The target was a glutaredoxin domain-containing protein from Methylophaga, and the chain modelled may be one domain of a longer protein. Glutaredoxins are small proteins that use cysteine chemistry to reduce disulfide bonds.

Target sequence: MGRLLIILGLFIGLSQLNLVQDVVNPPRDFSTLKYEPVVLYSTSWCGYCAKTRRFFERNKINYVEYDIEKSATAKREYDNLGGGGVPLVLVDRQLVRGYNPSLVVQFLDEFAAKTKQQAS

The site under study was built mostly from two helices of the target. The first, near the start of the chain, is rich in Leu, Ile, Val and Phe, with Arg3 at one end and Asp22 towards the other. The second, near the end of the chain, offers acidic Asp109 and Glu110 beside small Ala113. Loops around Pro26 and Arg28, and a tail from Lys116 to Ser120, border these surfaces. The binder was an 83-residue minibinder with two long helices.

Starting binder sequence: DLETKIMIIIAEKITKIMKKIAIKNTKKMKREYERMIKKMKISKKEKRKLRRQVKRNLKKQLKKDQKKIHLIHYIMKIIILLA

This is the structural model for those sequences.
Amino acid sequence: MGRLLIILGLFIGLSQLNLVQDVVNPPRDFSTLKYEPVVLYSTSWCGYCAKTRRFFERNKINYVEYDIEKSATAKREYDNLGGGGVPLVLVDRQLVRGYNPSLVVQFLDEFAAKTKQQAS
Amino acid sequence: DLETKIMIIIAEKITKIMKKIAIKNTKKMKREYERMIKKMKISKKEKRKLRRQVKRNLKKQLKKDQKKIHLIHYIMKIIILLA
């Protein structure tokens, strides 16, 4: 009895790993599109900023990160955009507040649709 | 024993389902990329280049998924034998 429960528990734990999730819910690959780098305003301690970094990296989204506690220029840009908390993300001059991968993908797809995608 | 045999059969079924999901997801992504490429304001020559690149990338990704599925199946068998 306990052995079956242990095996089932381990299978459930296994299903939560990126190894399984990459197959079941594959990330997008944005490296084939040309777009201006996505801008991330963050702090080093922010949990949702870490989730955002992982999302960008899994989807091969080209991005530049500015830590608003380490750069006065970044803090001013963040405040000029209205602040309101991190992560704050710019995609093609469009603002995504908070952790919102669906909206980032939407804006990247919109940007790709309106720009020339030329070999270079 | 019986518990081991049952769990091995379950692991085999899970593996088959994951292979089907990987193929289905690859087809879904191919359709999504084609929809996007049709909307792009670029030449027919550039669209052909991009379709080839997308085809190569999706084929490469499916191979990676198959390797991950084989690894997952192996891990499941180890769990069954050690538990």

Every structure and every binding outcome described here was computed from models, and none was measured. Each candidate was compared with the parent, meaning the best design up to that point.

The first candidate carried Ile42→Val, in the loop between the binder's helices. Following this change, the binder was predicted to bind the target about as strongly as before, and the parent was kept. Ile42 had only grazed the target's Lys116, and Val42 was not placed reliably enough for contacts to be read. Both side chains are nonpolar and similar in size, which probably explains the small effect.

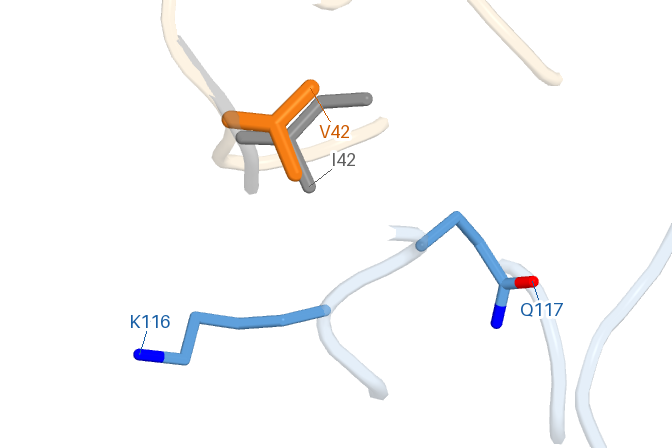
Ile42→Val on the binder, near target residues Lys116 and Gln117 (old side chain gray, new one orange, target residues blue). These views use one predicted model apiece and draw its polar contacts as dashes; the description keeps to bonds found in a majority of the models.

The next candidate carried Met7→Arg, in the binder's first helix. When it came to this change, predicted binding to the target got worse, and the parent stayed in place. Met7 had nestled against the target's Leu4, Ile7 and Phe11, whereas the position of Arg7 could not be modelled with confidence. A likely reason is that a positive charge is poorly suited to so greasy a surface.

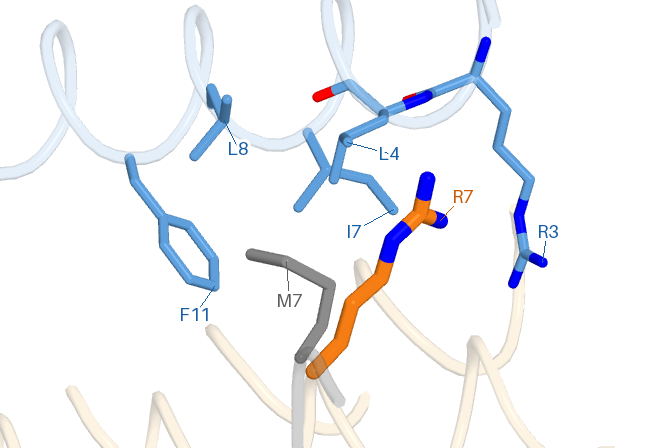
Met7→Arg on the binder, with target residues Arg3, Leu4, Ile7, Leu8 and Phe11.

Asn25→Ser came next, also in the first helix. With this change the binder was expected to hold the target just as the parent did, and it was not carried forward. The side chain of Asn25 had hydrogen-bonded to the backbone of the target's Val23 and Val24 and rested on Pro26; Ser25 kept only a slight touch on Pro26. The modelled binder also shifted, so that its Tyr33 bonded to the target's Arg28 instead of the backbone of Asp29, and its Met40 met Ala113. These new contacts may have offset the lost ones.

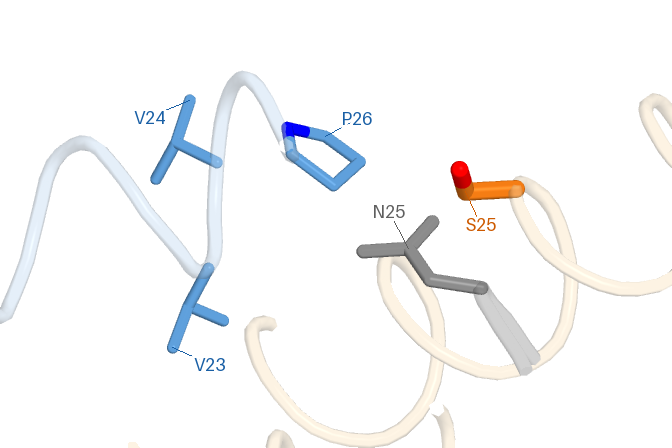
Asn25→Ser on the binder, beside target residues Val23, Val24 and Pro26.

The following candidate carried Gln53→Thr, in the second helix. Following this change, the binder was again predicted to bind about as strongly as the parent, which was retained. Gln53 had lain against the target's Thr32, while Thr53 had no dependable modelled position. The contacts therefore say little, although both side chains are polar and uncharged.

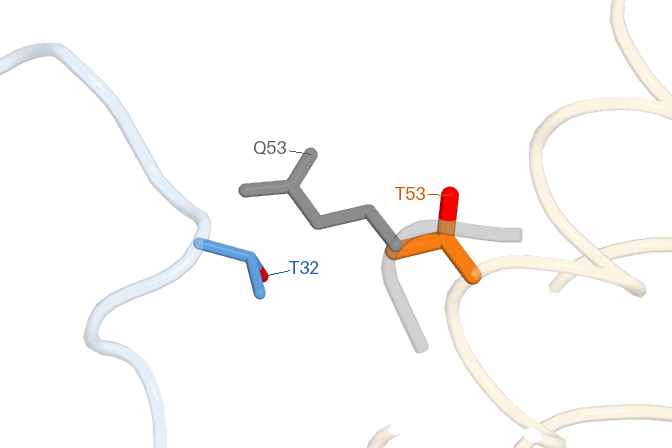
Gln53→Thr on the binder, near target residue Thr32.

Three changes were then made together: Asp1→Ser at the start of the chain, and Ile79→Met and Ile80→Val near the end of the second helix. When it came to this set, predicted binding stayed about where it was, and the parent was unchanged. Asp1 had formed a salt bridge with the target's Arg3, which Ser1 merely brushed. Met79 still covered Leu10 and Phe11, exchanging Ile7 for Leu14. Val80 kept both its contact with Phe11 and the hydrogen bond from its backbone to Arg3. Most of the nonpolar contact survived, which may be why the set as a whole was neutral; the separate effects cannot be told apart.

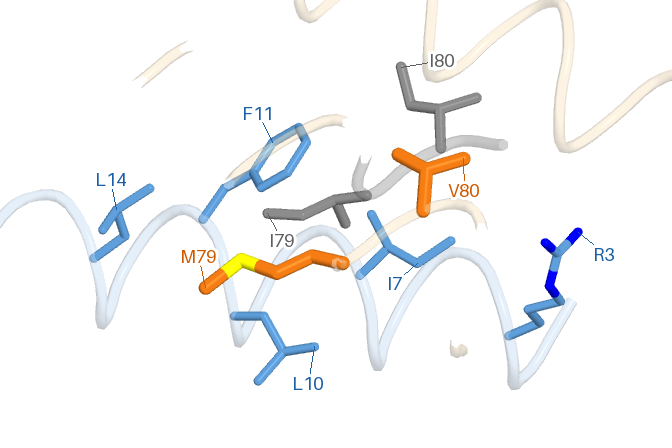
Ile79→Met and Ile80→Val on the binder, with target residues Arg3, Ile7, Leu10, Phe11 and Leu14.

Ile69→Phe, in the second helix, was the next change. With it, the binder was predicted to hold the target more loosely, and the parent was kept. Ile69 had sat against the target's Val23, but no trustworthy placement was found for Phe69. Both residues are nonpolar, so the larger, flat ring is the more likely source of trouble.

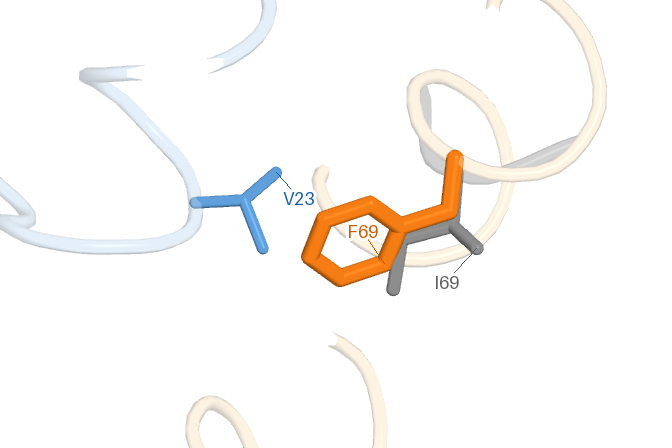
Ile69→Phe on the binder, with target residue Val23.

The candidate after that carried Asn57→Met, in the second helix. Following this change, the binder was predicted to bind the target much more strongly, and it became the new parent. Asn57 had only skimmed the target's Thr32, and Met57 made no lasting contact of its own. Elsewhere, the binder's Tyr33 moved from the backbone of Asp29 to Arg28, Met36 left Leu33 for Asp109, Met40 reached Ala113, and Gln53 lost Thr32. The changes at Tyr33 and Met40 had also appeared with Ser25, without a predicted gain, so the contacts do not fully explain this large improvement.

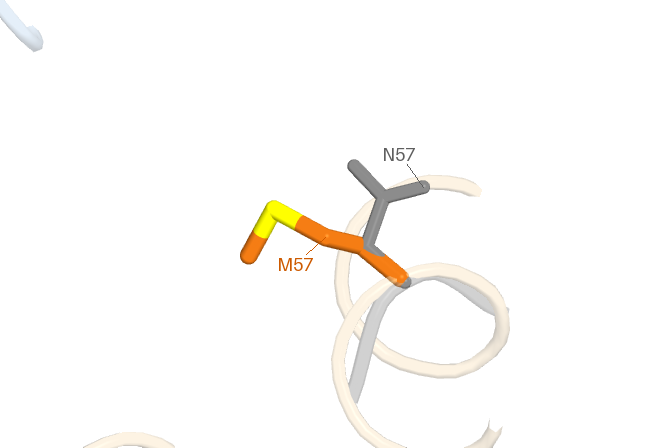
Asn57→Met on the binder, where no target residue lies close enough to be drawn.

Tyr33→Gln, in the first helix, was tried on this new parent. When it came to this change, predicted binding to the target got better, and Gln33 was carried forward. Tyr33 had hydrogen-bonded to the target's Arg28; Gln33 bonded to Asp109 instead. The smaller, polar amide seems to suit this acidic stretch of the target, though one exchanged hydrogen bond may not be the whole reason.

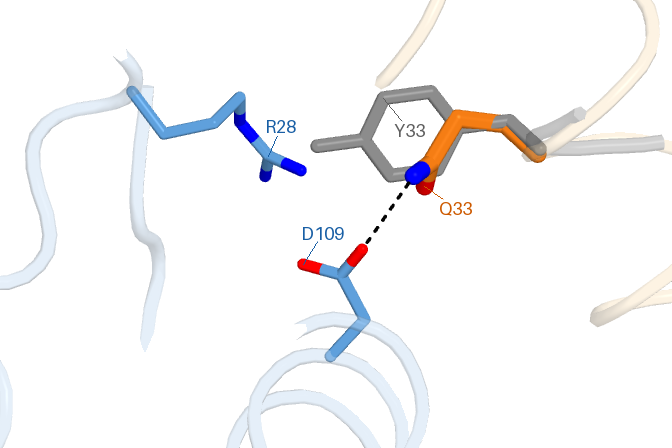
Tyr33→Gln on the binder, between target residues Arg28 and Asp109.

The next candidate combined Gln53→Lys, Gln61→His and Asp65→Ala, all in the second helix. With these changes the binder was predicted to hold the target more tightly, and all three entered the parent. Lys53 lay loosely beside the target's Lys116 and Gln117, where Gln53 had been near Gln118. His61 gained a contact with Ser120, where Gln61 had none that lasted. Ala65 still skimmed Val23 but no longer approached Asp22. Elsewhere, the binder's Met18 met Val23 while Met29 lost Arg28. Removing a negative charge near Asp22 may have helped, but nothing here separates the three contributions.

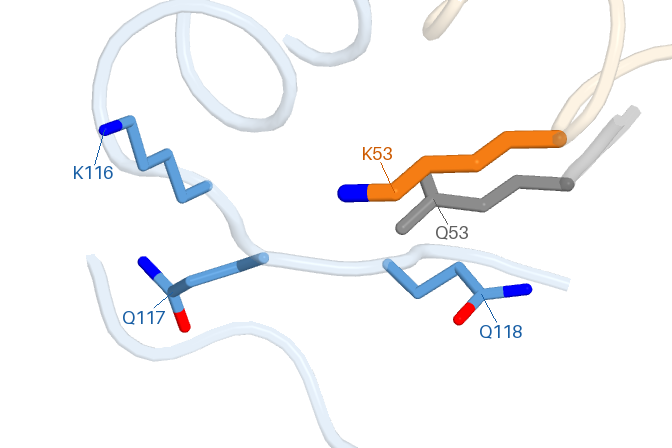
Gln53→Lys on the binder, near target residues Lys116, Gln117 and Gln118.

Leu71→Gln, in the second helix, followed. After this change, the binder was predicted to bind the target more weakly, and the parent was kept. Leu71 had rested on the target's Leu19, but Gln71 found no stable partner. The binder's Ile14 also lost Phe11, and its Asn25 lost the hydrogen bond to the backbone of Val23. The likeliest reason is that a polar side chain is a poor replacement for Leu beside another Leu.

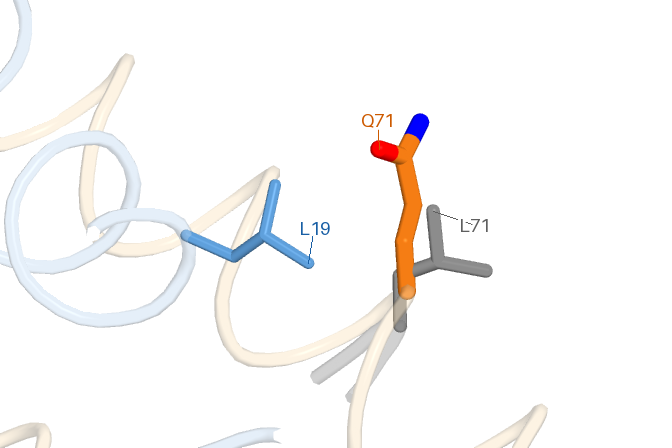
Leu71→Gln on the binder, facing target residue Leu19.

The next candidate joined Arg35→Glu in the first helix with Leu71→Gln and Ile79→Met in the second. When it came to this trio, predicted binding got worse, and the parent stood. Residue 35 had no steady contact with the target either before or after. Gln71 again lost Leu19, and Met79 only skimmed Ile7 and Leu10, where Ile79 had covered both along with Phe11. Since Leu71→Gln alone had already been predicted to weaken binding, it could account for the decline, leaving the other two changes unresolved.

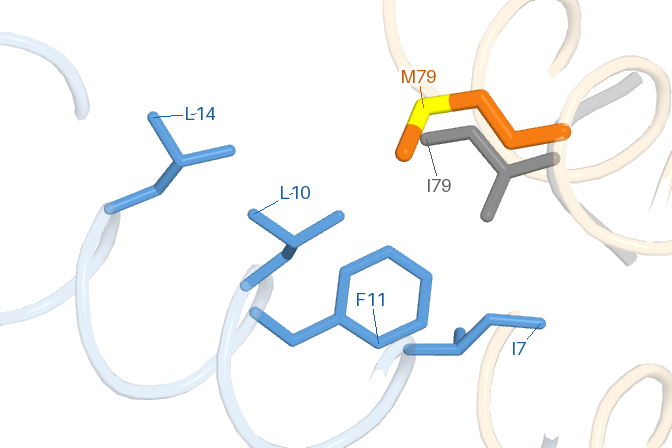
Ile79→Met on the binder, with target residues Ile7, Leu10, Phe11 and Leu14.

Met29→Ser, near the end of the first helix, was tested next. With this change the binder was predicted to hold the target more loosely, and it was not adopted. Met29 had made only slight contact with the target's Arg28, and Ser29 did little more, grazing Pro26 and Arg28. The binder shifted, however: Met18 lost Val23, Asn25 lost its bond to the backbone of Val23, and Gln33 lost Asp109. Those losses fit the result better than anything at position 29 itself.

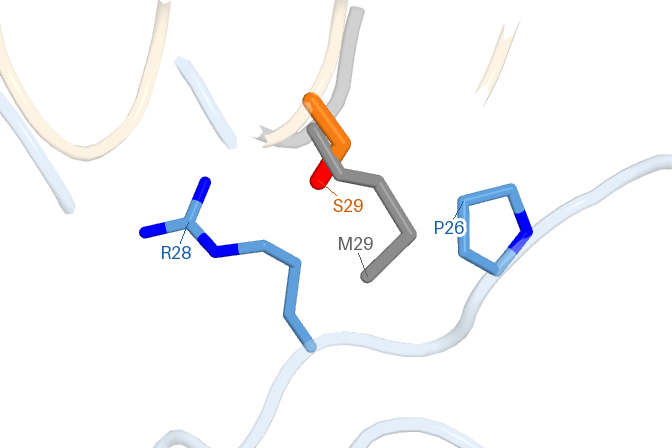
Met29→Ser on the binder, near target residues Pro26 and Arg28.

The following candidate carried Lys68→Pro, in the second helix. Following this change, the binder was predicted to bind the target far more weakly, and the parent remained. Lys68 had formed a salt bridge with the target's Asp22 while lying along Leu19; Pro68 touched only Val23. The loss of the positive charge opposite Asp22 probably mattered.

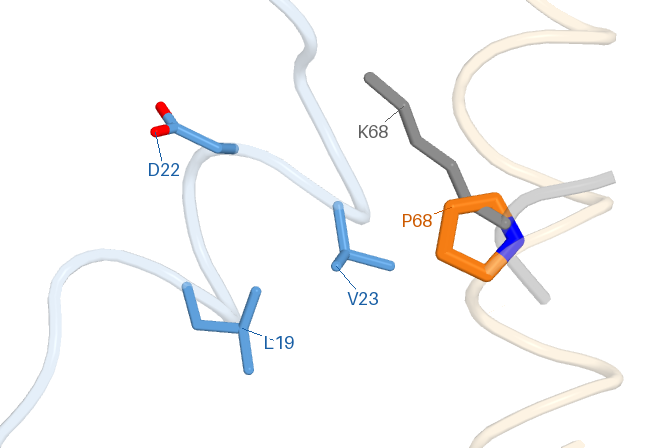
Lys68→Pro on the binder, with target residues Leu19, Asp22 and Val23.

At the same position, Lys68→Glu was then tried. When it came to this change, predicted binding got much worse, and the parent was left as it was. The salt bridge to the target's Asp22 could not survive, and no reliable position was modelled for Glu68. Two negative charges repel, which is the likely reason.

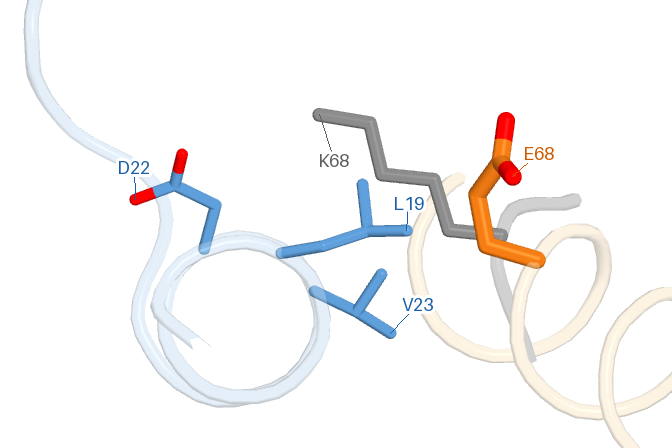
Lys68→Glu on the binder, with target residues Leu19, Asp22 and Val23.

Three changes came together in the next candidate: Glu3→Asn in the first helix, and Leu50→Ile and Leu71→Arg in the second. With them the binder was predicted to hold the target far more loosely, and none was kept. Glu3 had paired with the target's Arg3, hydrogen-bonded to the backbone of Met1 and touched Leu4; Leu50 had met Ala113, and Leu71 had met Leu19. None of the three replacements was placed with confidence. Arg71 puts a charge where Gln71 had already been predicted to do poorly, but the shares of the three changes remain unknown.

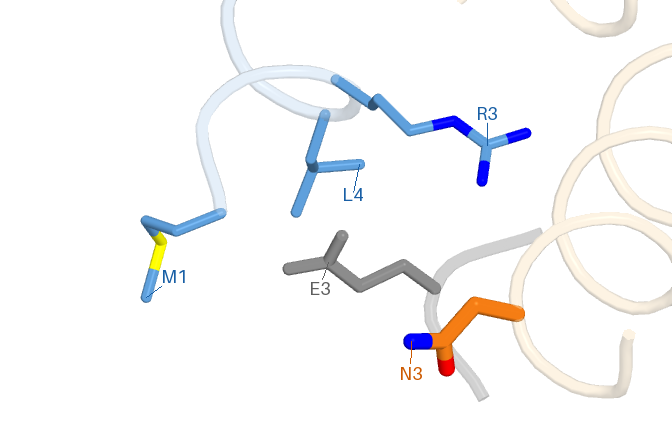
Glu3→Asn on the binder, near target residues Met1, Arg3 and Leu4.

Met36→Phe, in the first helix, came next. Following this change, the binder was predicted to bind the target much more weakly, and the parent was retained. Met36 had lain against the target's Asp109 and Glu110; Phe36 kept Asp109 but took up Ala112 in place of Glu110. The binder shifted, with Met18 losing Val23 and Asn25 losing both the backbone of Val23 and Pro26. The bulky, rigid ring may not fit here without disturbing its surroundings.

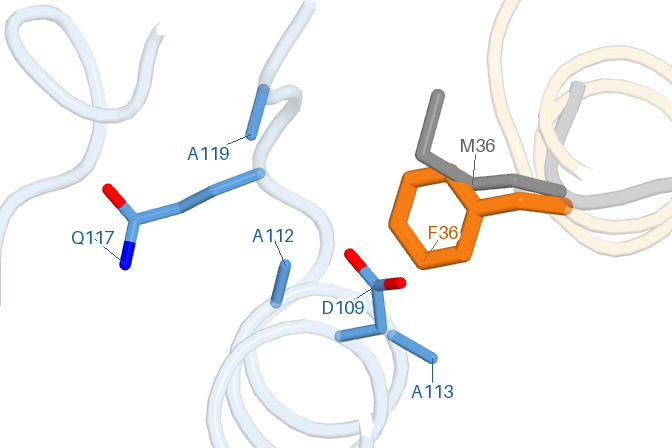
Met36→Phe on the binder, around target residues Asp109, Ala112, Ala113, Gln117 and Ala119.

A further candidate carried Lys68→Tyr. When it came to this change, predicted binding to the target again became far worse, and the parent was not replaced. Tyr68 kept Leu19 and added Val23, but it lost the salt bridge with Asp22. As with Pro68 and Glu68, the missing positive charge is the simplest explanation.

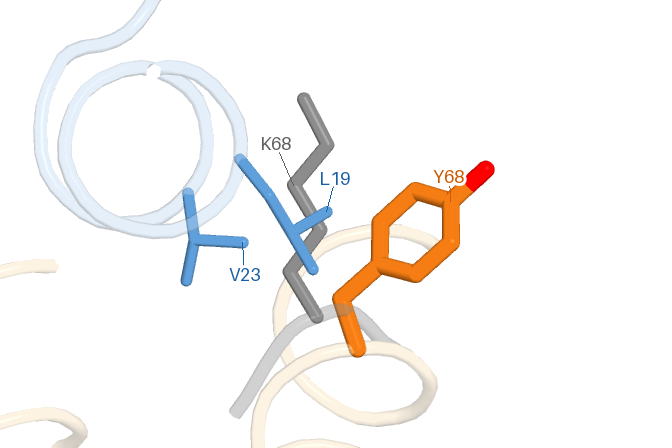
Lys68→Tyr on the binder, with target residues Leu19 and Val23.

With all candidates compared, the best design was the parent carrying Asn57→Met, Tyr33→Gln, Gln53→Lys, Gln61→His and Asp65→Ala. It was predicted to bind far more strongly than the starting binder, and its modelled interface was confident.

Final binder sequence: DLETKIMIIIAEKITKIMKKIAIKNTKKMKREQERMIKKMKISKKEKRKLRRKVKRMLKKHLKKAQKKIHLIHYIMKIIILLA

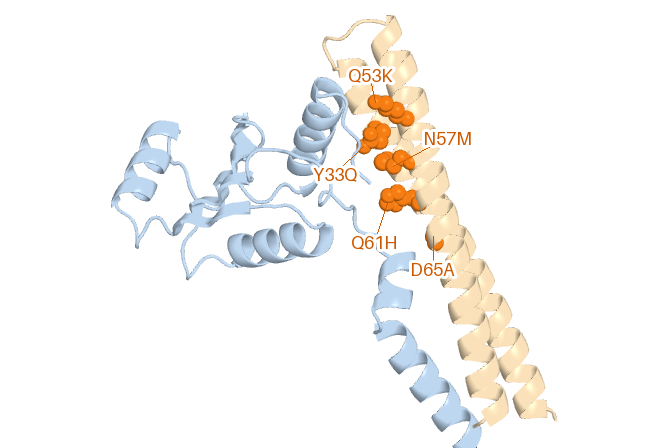
The whole final complex, with the target in pale blue, the binder in pale orange, and the side chains that differ from the starting binder as orange spheres.

Taken together, the predictions favor a binder that lays a nonpolar face along the target's first helix and places charge only where the target can answer it. Position 68 was the clearest case: Lys faces Asp22, and Pro, Glu and Tyr were each predicted to be far worse. Position 71 called for a nonpolar side chain against Leu19, since Gln alone weakened predicted binding and both sets containing Gln or Arg there also fell. Met7 suited the greasy patch of Leu4, Ile7 and Phe11, where Arg did not. At positions 69 and 36, Ile and Met were favored over Phe, so more bulk is not automatically better, even on a nonpolar surface.

Gln33, placed near Asp109, and Met57 were favored as single changes, although the benefit of Met57 is not explained by its own contacts. Lys53, His61 and Ala65 were favored only as a group. Met29 was preferred to Ser despite its slight contact, a reminder that a quiet position can still affect how the whole binder sits. Positions 42 and 25 tolerated the replacements tried in the starting binder, as did position 53 with Thr. The roles of Glu3 and Leu50 remain open, because they were changed only alongside Leu71. What the predictions most advise against is losing the positive charge opposite Asp22, putting polar or charged side chains against the target's Leu-rich helix, and forcing aromatic rings into places that Ile or Met already fill.